Target, a luciferase-like domain-containing protein from Pseudomonadota: MKVGLFVTNQQYLSTDMVSALDDQIAMVHPIRDKGWDSLFSGQHYLNEGNNQQLQIVPLLARLIPEAGEMTVGMGILLLNLHNPVYTAETVATLDVLARGNFIFGVGLGYRDVEFDAFGVPKGQRAKRFVEYLDLVKRLWTEESVTHHSETCHLDNVHMNLRPVQRPFRRSGSRPTTTALSNGQPT
Starting binder, a 66-residue minibinder: MSRRIIISVTPDDGEPKKFVVDLETGEVYPYKDDDGNEYPVNEIPPEVKDVIDELVKIDPKALLNQ

Here is the predicted structure of the unmutated complex.
Amino acid sequence: MKVGLFVTNQQYLSTDMVSALDDQIAMVHPIRDKGWDSLFSGQHYLNEGNNQQLQIVPLLARLIPEAGEMTVGMGILLLNLHNPVYTAETVATLDVLARGNFIFGVGLGYRDVEFDAFGVPKGQRAKRFVEYLDLVKRLWTEESVTHHSETCHLDNVHMNLRPVQRPFRRSGSRPTTTALSNGQPT
Amino acid sequence: MSRRIIISVTPDDGEPKKFVVDLETGEVYPYKDDDGNEYPVNEIPPEVKDVIDELVKIDPKALLNQ
């Protein structure tokens, strides 16, 4: 039996966010000490209403040293909102921090405000998702990447930093997320 | 909202099962996905329930000695 924690990092606007971080850390310790398998957190931008949230990359970087042997991962990164070079370098760095035990969980966004703010046409989200997922994998594995599209221009680039995991597994312990995030996270 | 977590339990021979815990009350709720589908709360393994009871006892203000 495998047991994972998905920590929703959404807080009321009245919350002291330093205290919220301390609470996040405190929640990790019991699950680590009981030998739970995984820890995940999610991503949103421009939260609406009585809702604020720490960004996923710095939060997970802070939680990795607290997690012991647990797999730490994204559930999910909004892949199609970010440049694939940024994603490839950032996730490779997180995998180094996790000593090869990081999960790259990705999905499509659904919130109009995020697509508008990032200048990403919502009608292109699936096309960009497929393109960017392919580019991230190529940047991690290929000696040289050349790719020219409406959204990304790479000419004979080589990414020096590589993930510790070779090949990189999106769901390293269990298939708990999908690449397309069809509303069926596990 | 800030005190809710999602727990995933994957049996060795079965599909992952998810549920929501309110850390303020210890109450367990069905998981709802982004499409509005609800997943019934399944029987919680005793070892998972013990950890939930421990997590519910965490008081952020007590950790900060406020």

The starting binder met its target mainly through one strand and one helix. Binder residues Ile6, Ser8 and Thr10 formed backbone-to-backbone hydrogen bonds with the target's Phe6, Gly4 and Lys2, so the two strands ran side by side. Between those positions, binder Ile5, Ile7 and Val9 packed on target Leu5, Trp36, and Met1 with Val3. The binder's first helix, including Val48, Val51 and Leu55, lay over target Trp36, Lys34, Pro30 and Met27. Near the binder's N-terminus, Arg3 formed a salt bridge with the target's Asp23. The site is therefore largely greasy, with a few charges at its rim.

Every structure and every change in binding described here was computed, by a structure prediction model judging each variant's interface, and none was measured. Each mutant was compared with the working design, the best one found up to that point.

The first mutant was Ile7Arg. Ile7 sat on the binder's strand and packed on target Trp36. The substitution was predicted to impair binding, so the starting binder remained the working design. The model gave no reliable placement for Arg7, and hence no new contacts to read. A likely reason is that a charged side chain replaced a greasy one beside a large aromatic ring.

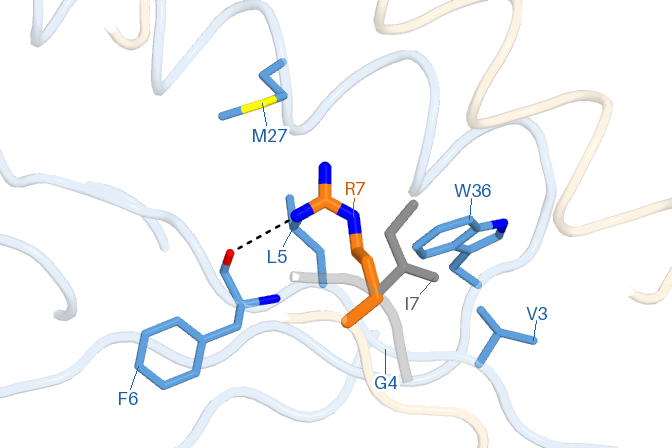
Ile7Arg, with the old side chain in gray, the new one in orange and target residues, including Trp36 and Leu5, in blue. The close-ups each come from a single predicted structure, whose polar contacts are dashed; the text counts only contacts that most of the models share.

The next mutant combined Asp33Glu + Val48Leu + Leu55Tyr. Asp33 had no steady contact with the target; on the helix, Val48 packed on target Val3 and Trp36, and Leu55 on Met27 and Pro30. Together the changes were expected to reduce affinity, and the working design stayed as it was. None of the new side chains was placed with confidence. Tyrosine's bulk and polar hydroxyl may have suited the greasy patch under position 55 poorly, but the trio cannot be separated here.

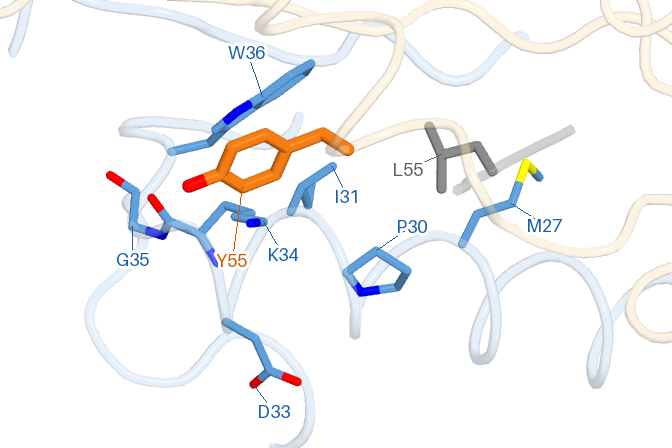
Leu55Tyr, laid onto the earlier design's pose, near target Met27, Pro30 and Ile31.

Ser2Asn + Arg3His + Ile6Leu followed. Ser2 only grazed target Gln10 and Tyr12, Arg3 held its salt bridge with Asp23, and Ile6 both paired with and packed on Phe6. Binding was predicted to be impaired, and this mutant was set aside. Again the model offered no dependable view of the new residues. Histidine usually carries less positive charge than arginine, which could have weakened the attraction to Asp23, though any of the three may have contributed.

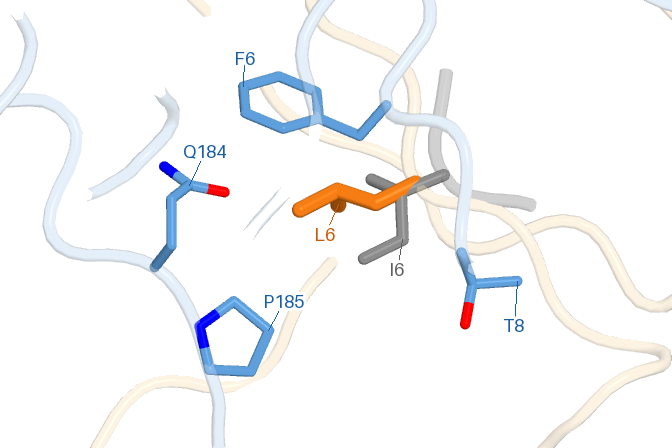
Ile6Leu beside target Phe6 and Thr8.

Then came Ile5Val, a single substitution on the strand, where Ile5 packed on target Leu5. It was expected to enhance affinity greatly, and it became the working design. Val5 still packed on Leu5 and now reached target Met27 as well. The binder's pose also shifted, bringing its Met1 against target Ser19, Ala20 and Asp23. Valine is greasy like isoleucine but smaller, so the gain probably owes something to the new pose and not only to the side chain itself.

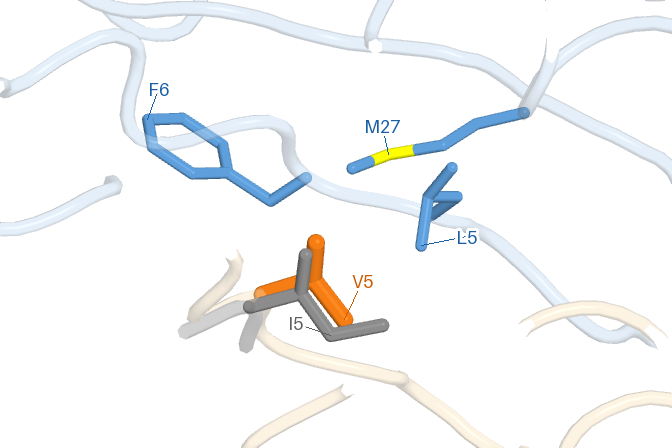
Ile5Val near target Leu5, Phe6 and Met27.

Onto this design went Arg4Met + Val9Ile + Asp50Glu. Arg4 made a backbone hydrogen bond to target Thr8, Val9 packed on target Met1, and Asp50, on the helix, had no steady partner. The combination was predicted to improve binding, and all three changes were carried forward. Met4 kept the backbone bond and Ile9 kept the packing on Met1, while Glu50 formed a salt bridge with target Lys34. That opposite-charge pair is a plausible source of the gain, but the changes were never tested apart.

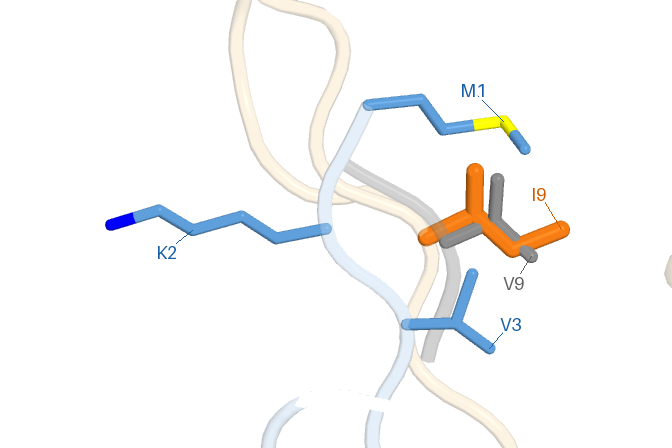
Val9Ile near target Met1, Lys2 and Val3.

Ser2Pro was tried next. In the working design, Ser2 made a backbone hydrogen bond to target Gln11 and packed on Tyr12. The mutant was expected to reduce affinity, so serine stayed. Pro2 still packed on Tyr12, but the bond to Gln11 was gone, and the neighboring Met1 lost its contacts with target Ser19, Ala20 and Asp23. Proline's backbone is stiffer and less able to hydrogen bond, which probably disturbed this end of the binder.

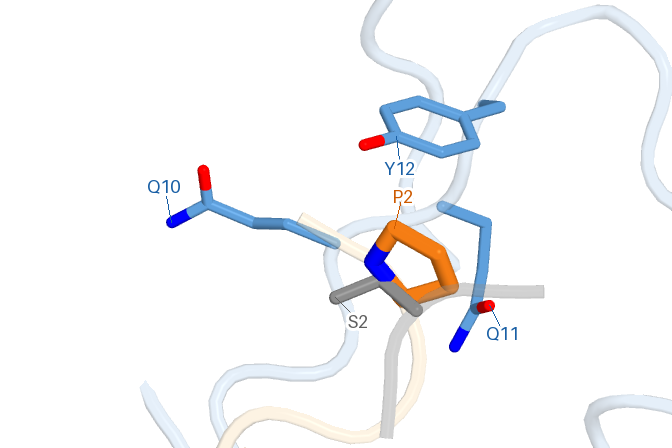
Ser2Pro near target Gln10, Gln11 and Tyr12.

The mutant after that joined Arg3Asn + Lys18Ile + Glu54Lys. Arg3 packed on target Asp23 and formed a salt bridge with it; Lys18 had no steady contact; Glu54, on the helix, lightly touched Pro30 and Lys34. Binding was predicted to be strongly impaired, and the working design was kept. No new side chain had a trustworthy position. Asparagine is neutral and cannot replace arginine's salt bridge, a likely part of the loss, though the mutant does not show how much.

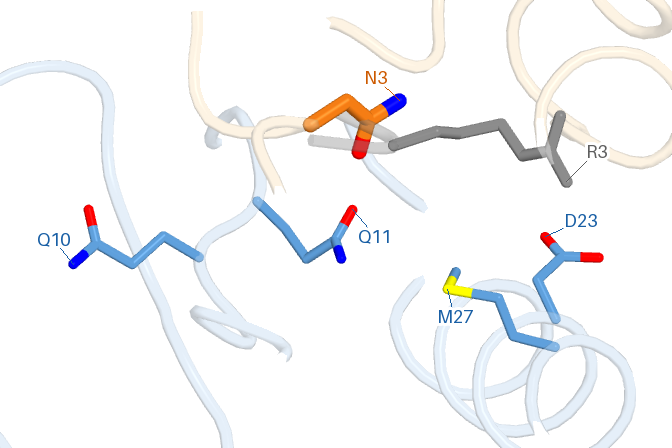
Arg3Asn near target Asp23, Gln10, Gln11 and Met27.

A related mutant carried Arg3Asn + Tyr29Leu + Glu54Lys. Arg3 and Glu54 had the contacts just described, and Tyr29 touched nothing on the target steadily. This combination, too, was expected to reduce affinity by a wide margin, and was dropped. The new residues were once more too uncertain to interpret. Besides the lost charge at position 3, Lys54 would place a positive charge in the neighborhood of target Lys34, so either shared change could matter.

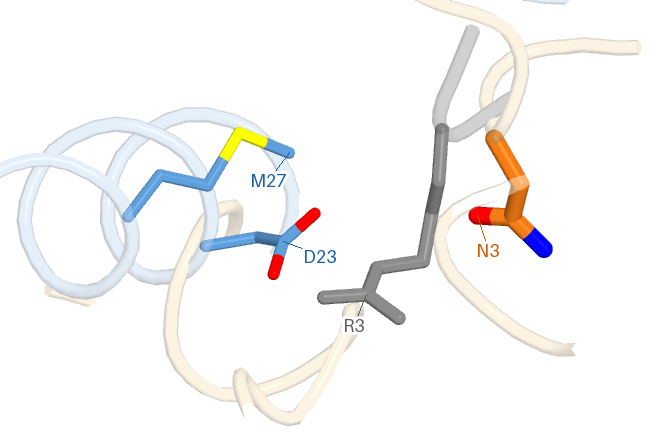
Arg3Asn, laid onto the earlier design's pose, near target Asp23 and Met27.

Met4Leu + Ile9Lys + Ile58Ser altered three places at once. Met4 made the backbone bond to target Thr8, Ile9 packed on Met1, and Ile58 packed on Ala26. The mutant was predicted to bind far more weakly, leaving the working design unchanged. Its contacts could not be read with confidence. Two of the three changes swapped greasy side chains for a charged or polar one, which probably hurt, but their shares are unknown.

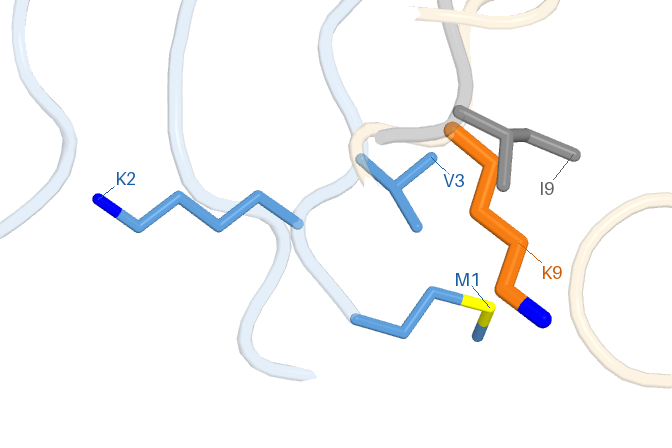
Ile9Lys, laid onto the earlier design's pose, near target Met1, Lys2 and Val3.

Lys18Ile was then tested alone, at a position with no steady target contact. Affinity was expected to stay about the same, and the substitution was not adopted. Ile18 did pack on target Thr177, yet this extra touch brought no clear predicted benefit. The result also suggests that Lys18Ile was not the main problem in the earlier combination with Arg3Asn and Glu54Lys.

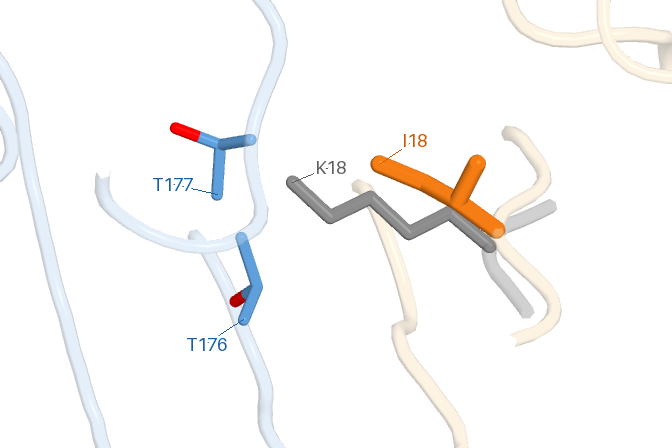
Lys18Ile near target Thr176 and Thr177.

Pro16Glu changed a loop residue that made no steady contact. Predicted binding was again nearly level with that of the working design, which was retained. Glu16 found no partner on the target either. Elsewhere, the side chain of binder Ser8 gained a hydrogen bond to the backbone of target Gly4, with no evident effect on the outcome. A residue this detached from the target probably has little direct influence.

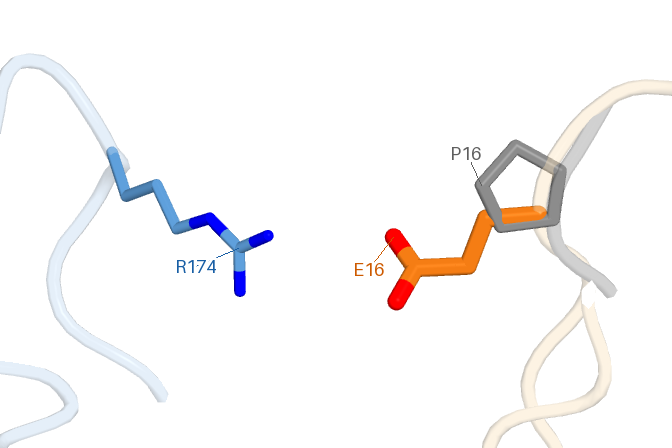
Pro16Glu, with target Arg174 drawn nearby.

Arg3Tyr returned to the residue that packed on and formed a salt bridge with target Asp23. As a single change, it was expected to reduce affinity severely, and arginine was kept. The model could not place Tyr3 confidently. Tyrosine is large enough to make contacts but carries no positive charge, so the missing attraction to Asp23 is the likeliest explanation.

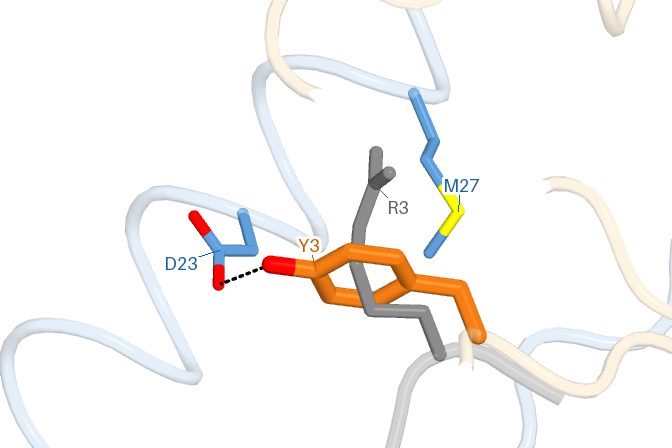
Arg3Tyr near target Asp23 and Met27.

Val5Arg revisited the strand, where Val5 packed on target Leu5, Val7 and Met27. The mutant was predicted to impair binding and was not carried forward. Arg5 kept all three of those contacts and added Asn9, while binder Asp34 came to pack on target Tyr110 and binder Ser2 lost Tyr12. More contact did not mean a better prediction, perhaps because a charge sits poorly among greasy neighbors.

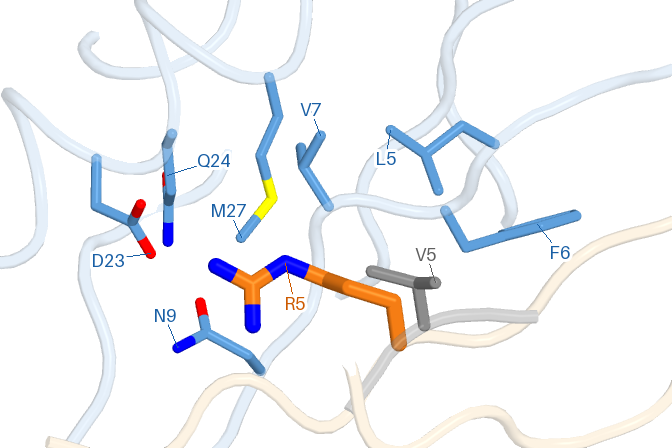
Val5Arg near target Leu5, Val7, Asn9 and Met27.

Leu55Phe tested the helix residue that packed on target Met27, Pro30 and Ile31. A large drop in affinity was expected, and leucine remained. The new ring had no reliable placement. Phenylalanine is greasy too, so loss of greasiness cannot be the reason; its bulkier, flat ring may simply fit less well.

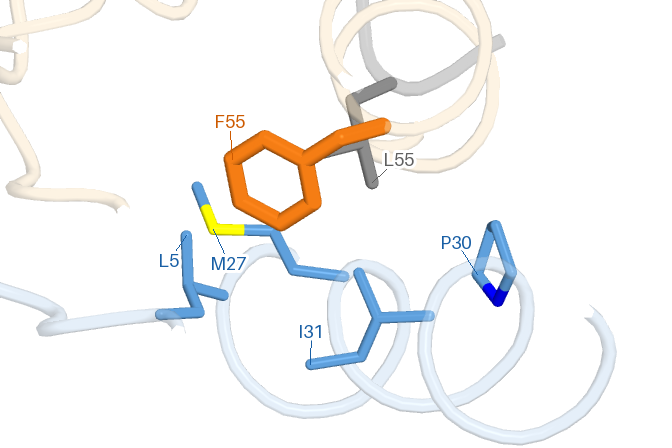
Leu55Phe, laid onto the earlier design's pose, near target Met27, Pro30 and Ile31.

Pro60His changed a residue at the second helix that only brushed target Asp23. It was predicted to impair binding severely, so proline stayed. His60 made no steady contact, and the pose shifted. Binder Glu54 and Ile58 now packed on Pro30, but Met1 lost Ser19, Ala20 and Asp23, and binder Asp59 came close to Asp23, another negative charge. That repulsion and the lost contacts may both have contributed.

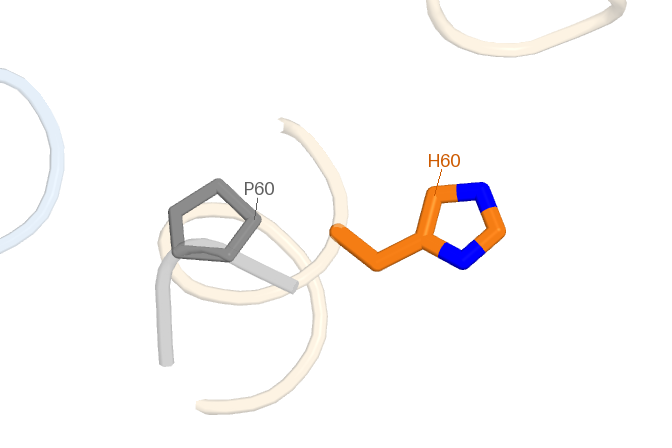
Pro60His, with the old binder laid onto the new pose and no target residue close enough to be drawn.

The last mutant was Arg3Ala, which trimmed away the side chain that packed on and paired with target Asp23. It was expected to reduce affinity greatly, and the working design stood. Ala3 was not confidently placed. Alanine has neither the charge nor the reach of arginine, which fits the predicted loss.

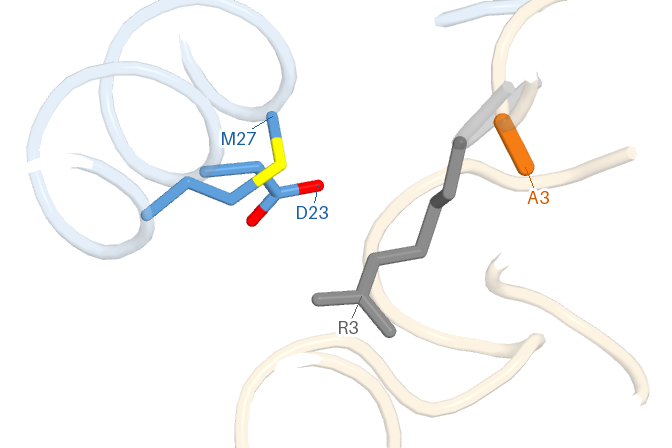
Arg3Ala near target Asp23 and Met27.

The best design therefore carried Ile5Val + Arg4Met + Val9Ile + Asp50Glu, and was predicted to bind far better than the starting binder.

Final design: MSRMVIISITPDDGEPKKFVVDLETGEVYPYKDDDGNEYPVNEIPPEVKEVIDELVKIDPKALLNQ

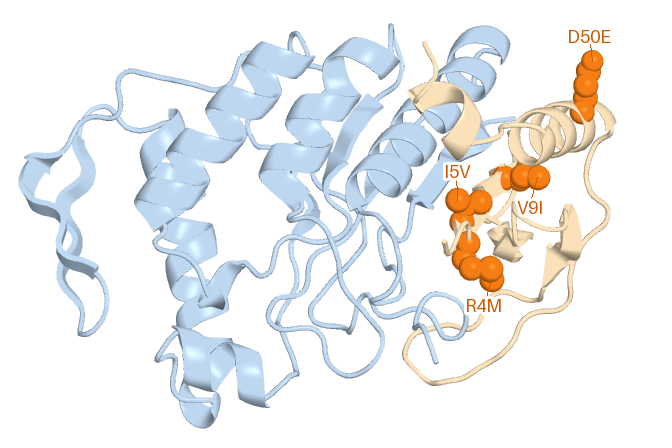
The whole final complex, with the target in pale blue, the binder in pale orange and the side chains that differ from the start as orange spheres.

Taken together, the predictions favor a binder that lays a strand along the target's Lys2 to Phe6 and keeps greasy, well-sized side chains facing its greasy surface. At position 5, valine was preferred to isoleucine and to arginine. At position 7, isoleucine beside Trp36 was preferred to arginine. Position 9 seems to want a greasy residue over Met1, though isoleucine and lysine there were tried only alongside other changes. On the helix, leucine at position 55 suits Met27, Pro30 and Ile31; phenylalanine alone was predicted to be much worse, and tyrosine fared poorly in company.

Charge matters at the rim. Arginine at position 3, facing Asp23, was the most consistently favored choice: alanine and tyrosine each brought a large predicted loss alone, and histidine and asparagine appeared only in losing combinations. Glutamate at position 50 may help by pairing with Lys34, but it arrived with two other changes. The predictions also favor keeping Ser2 and Pro60, whose replacement by proline and histidine, respectively, came with the loss of Met1's contacts. Positions 16 and 18 tolerated the single changes tried. What to avoid, then, is charge placed against the greasy strand, aromatic bulk at position 55, and anything that costs the positive charge facing Asp23.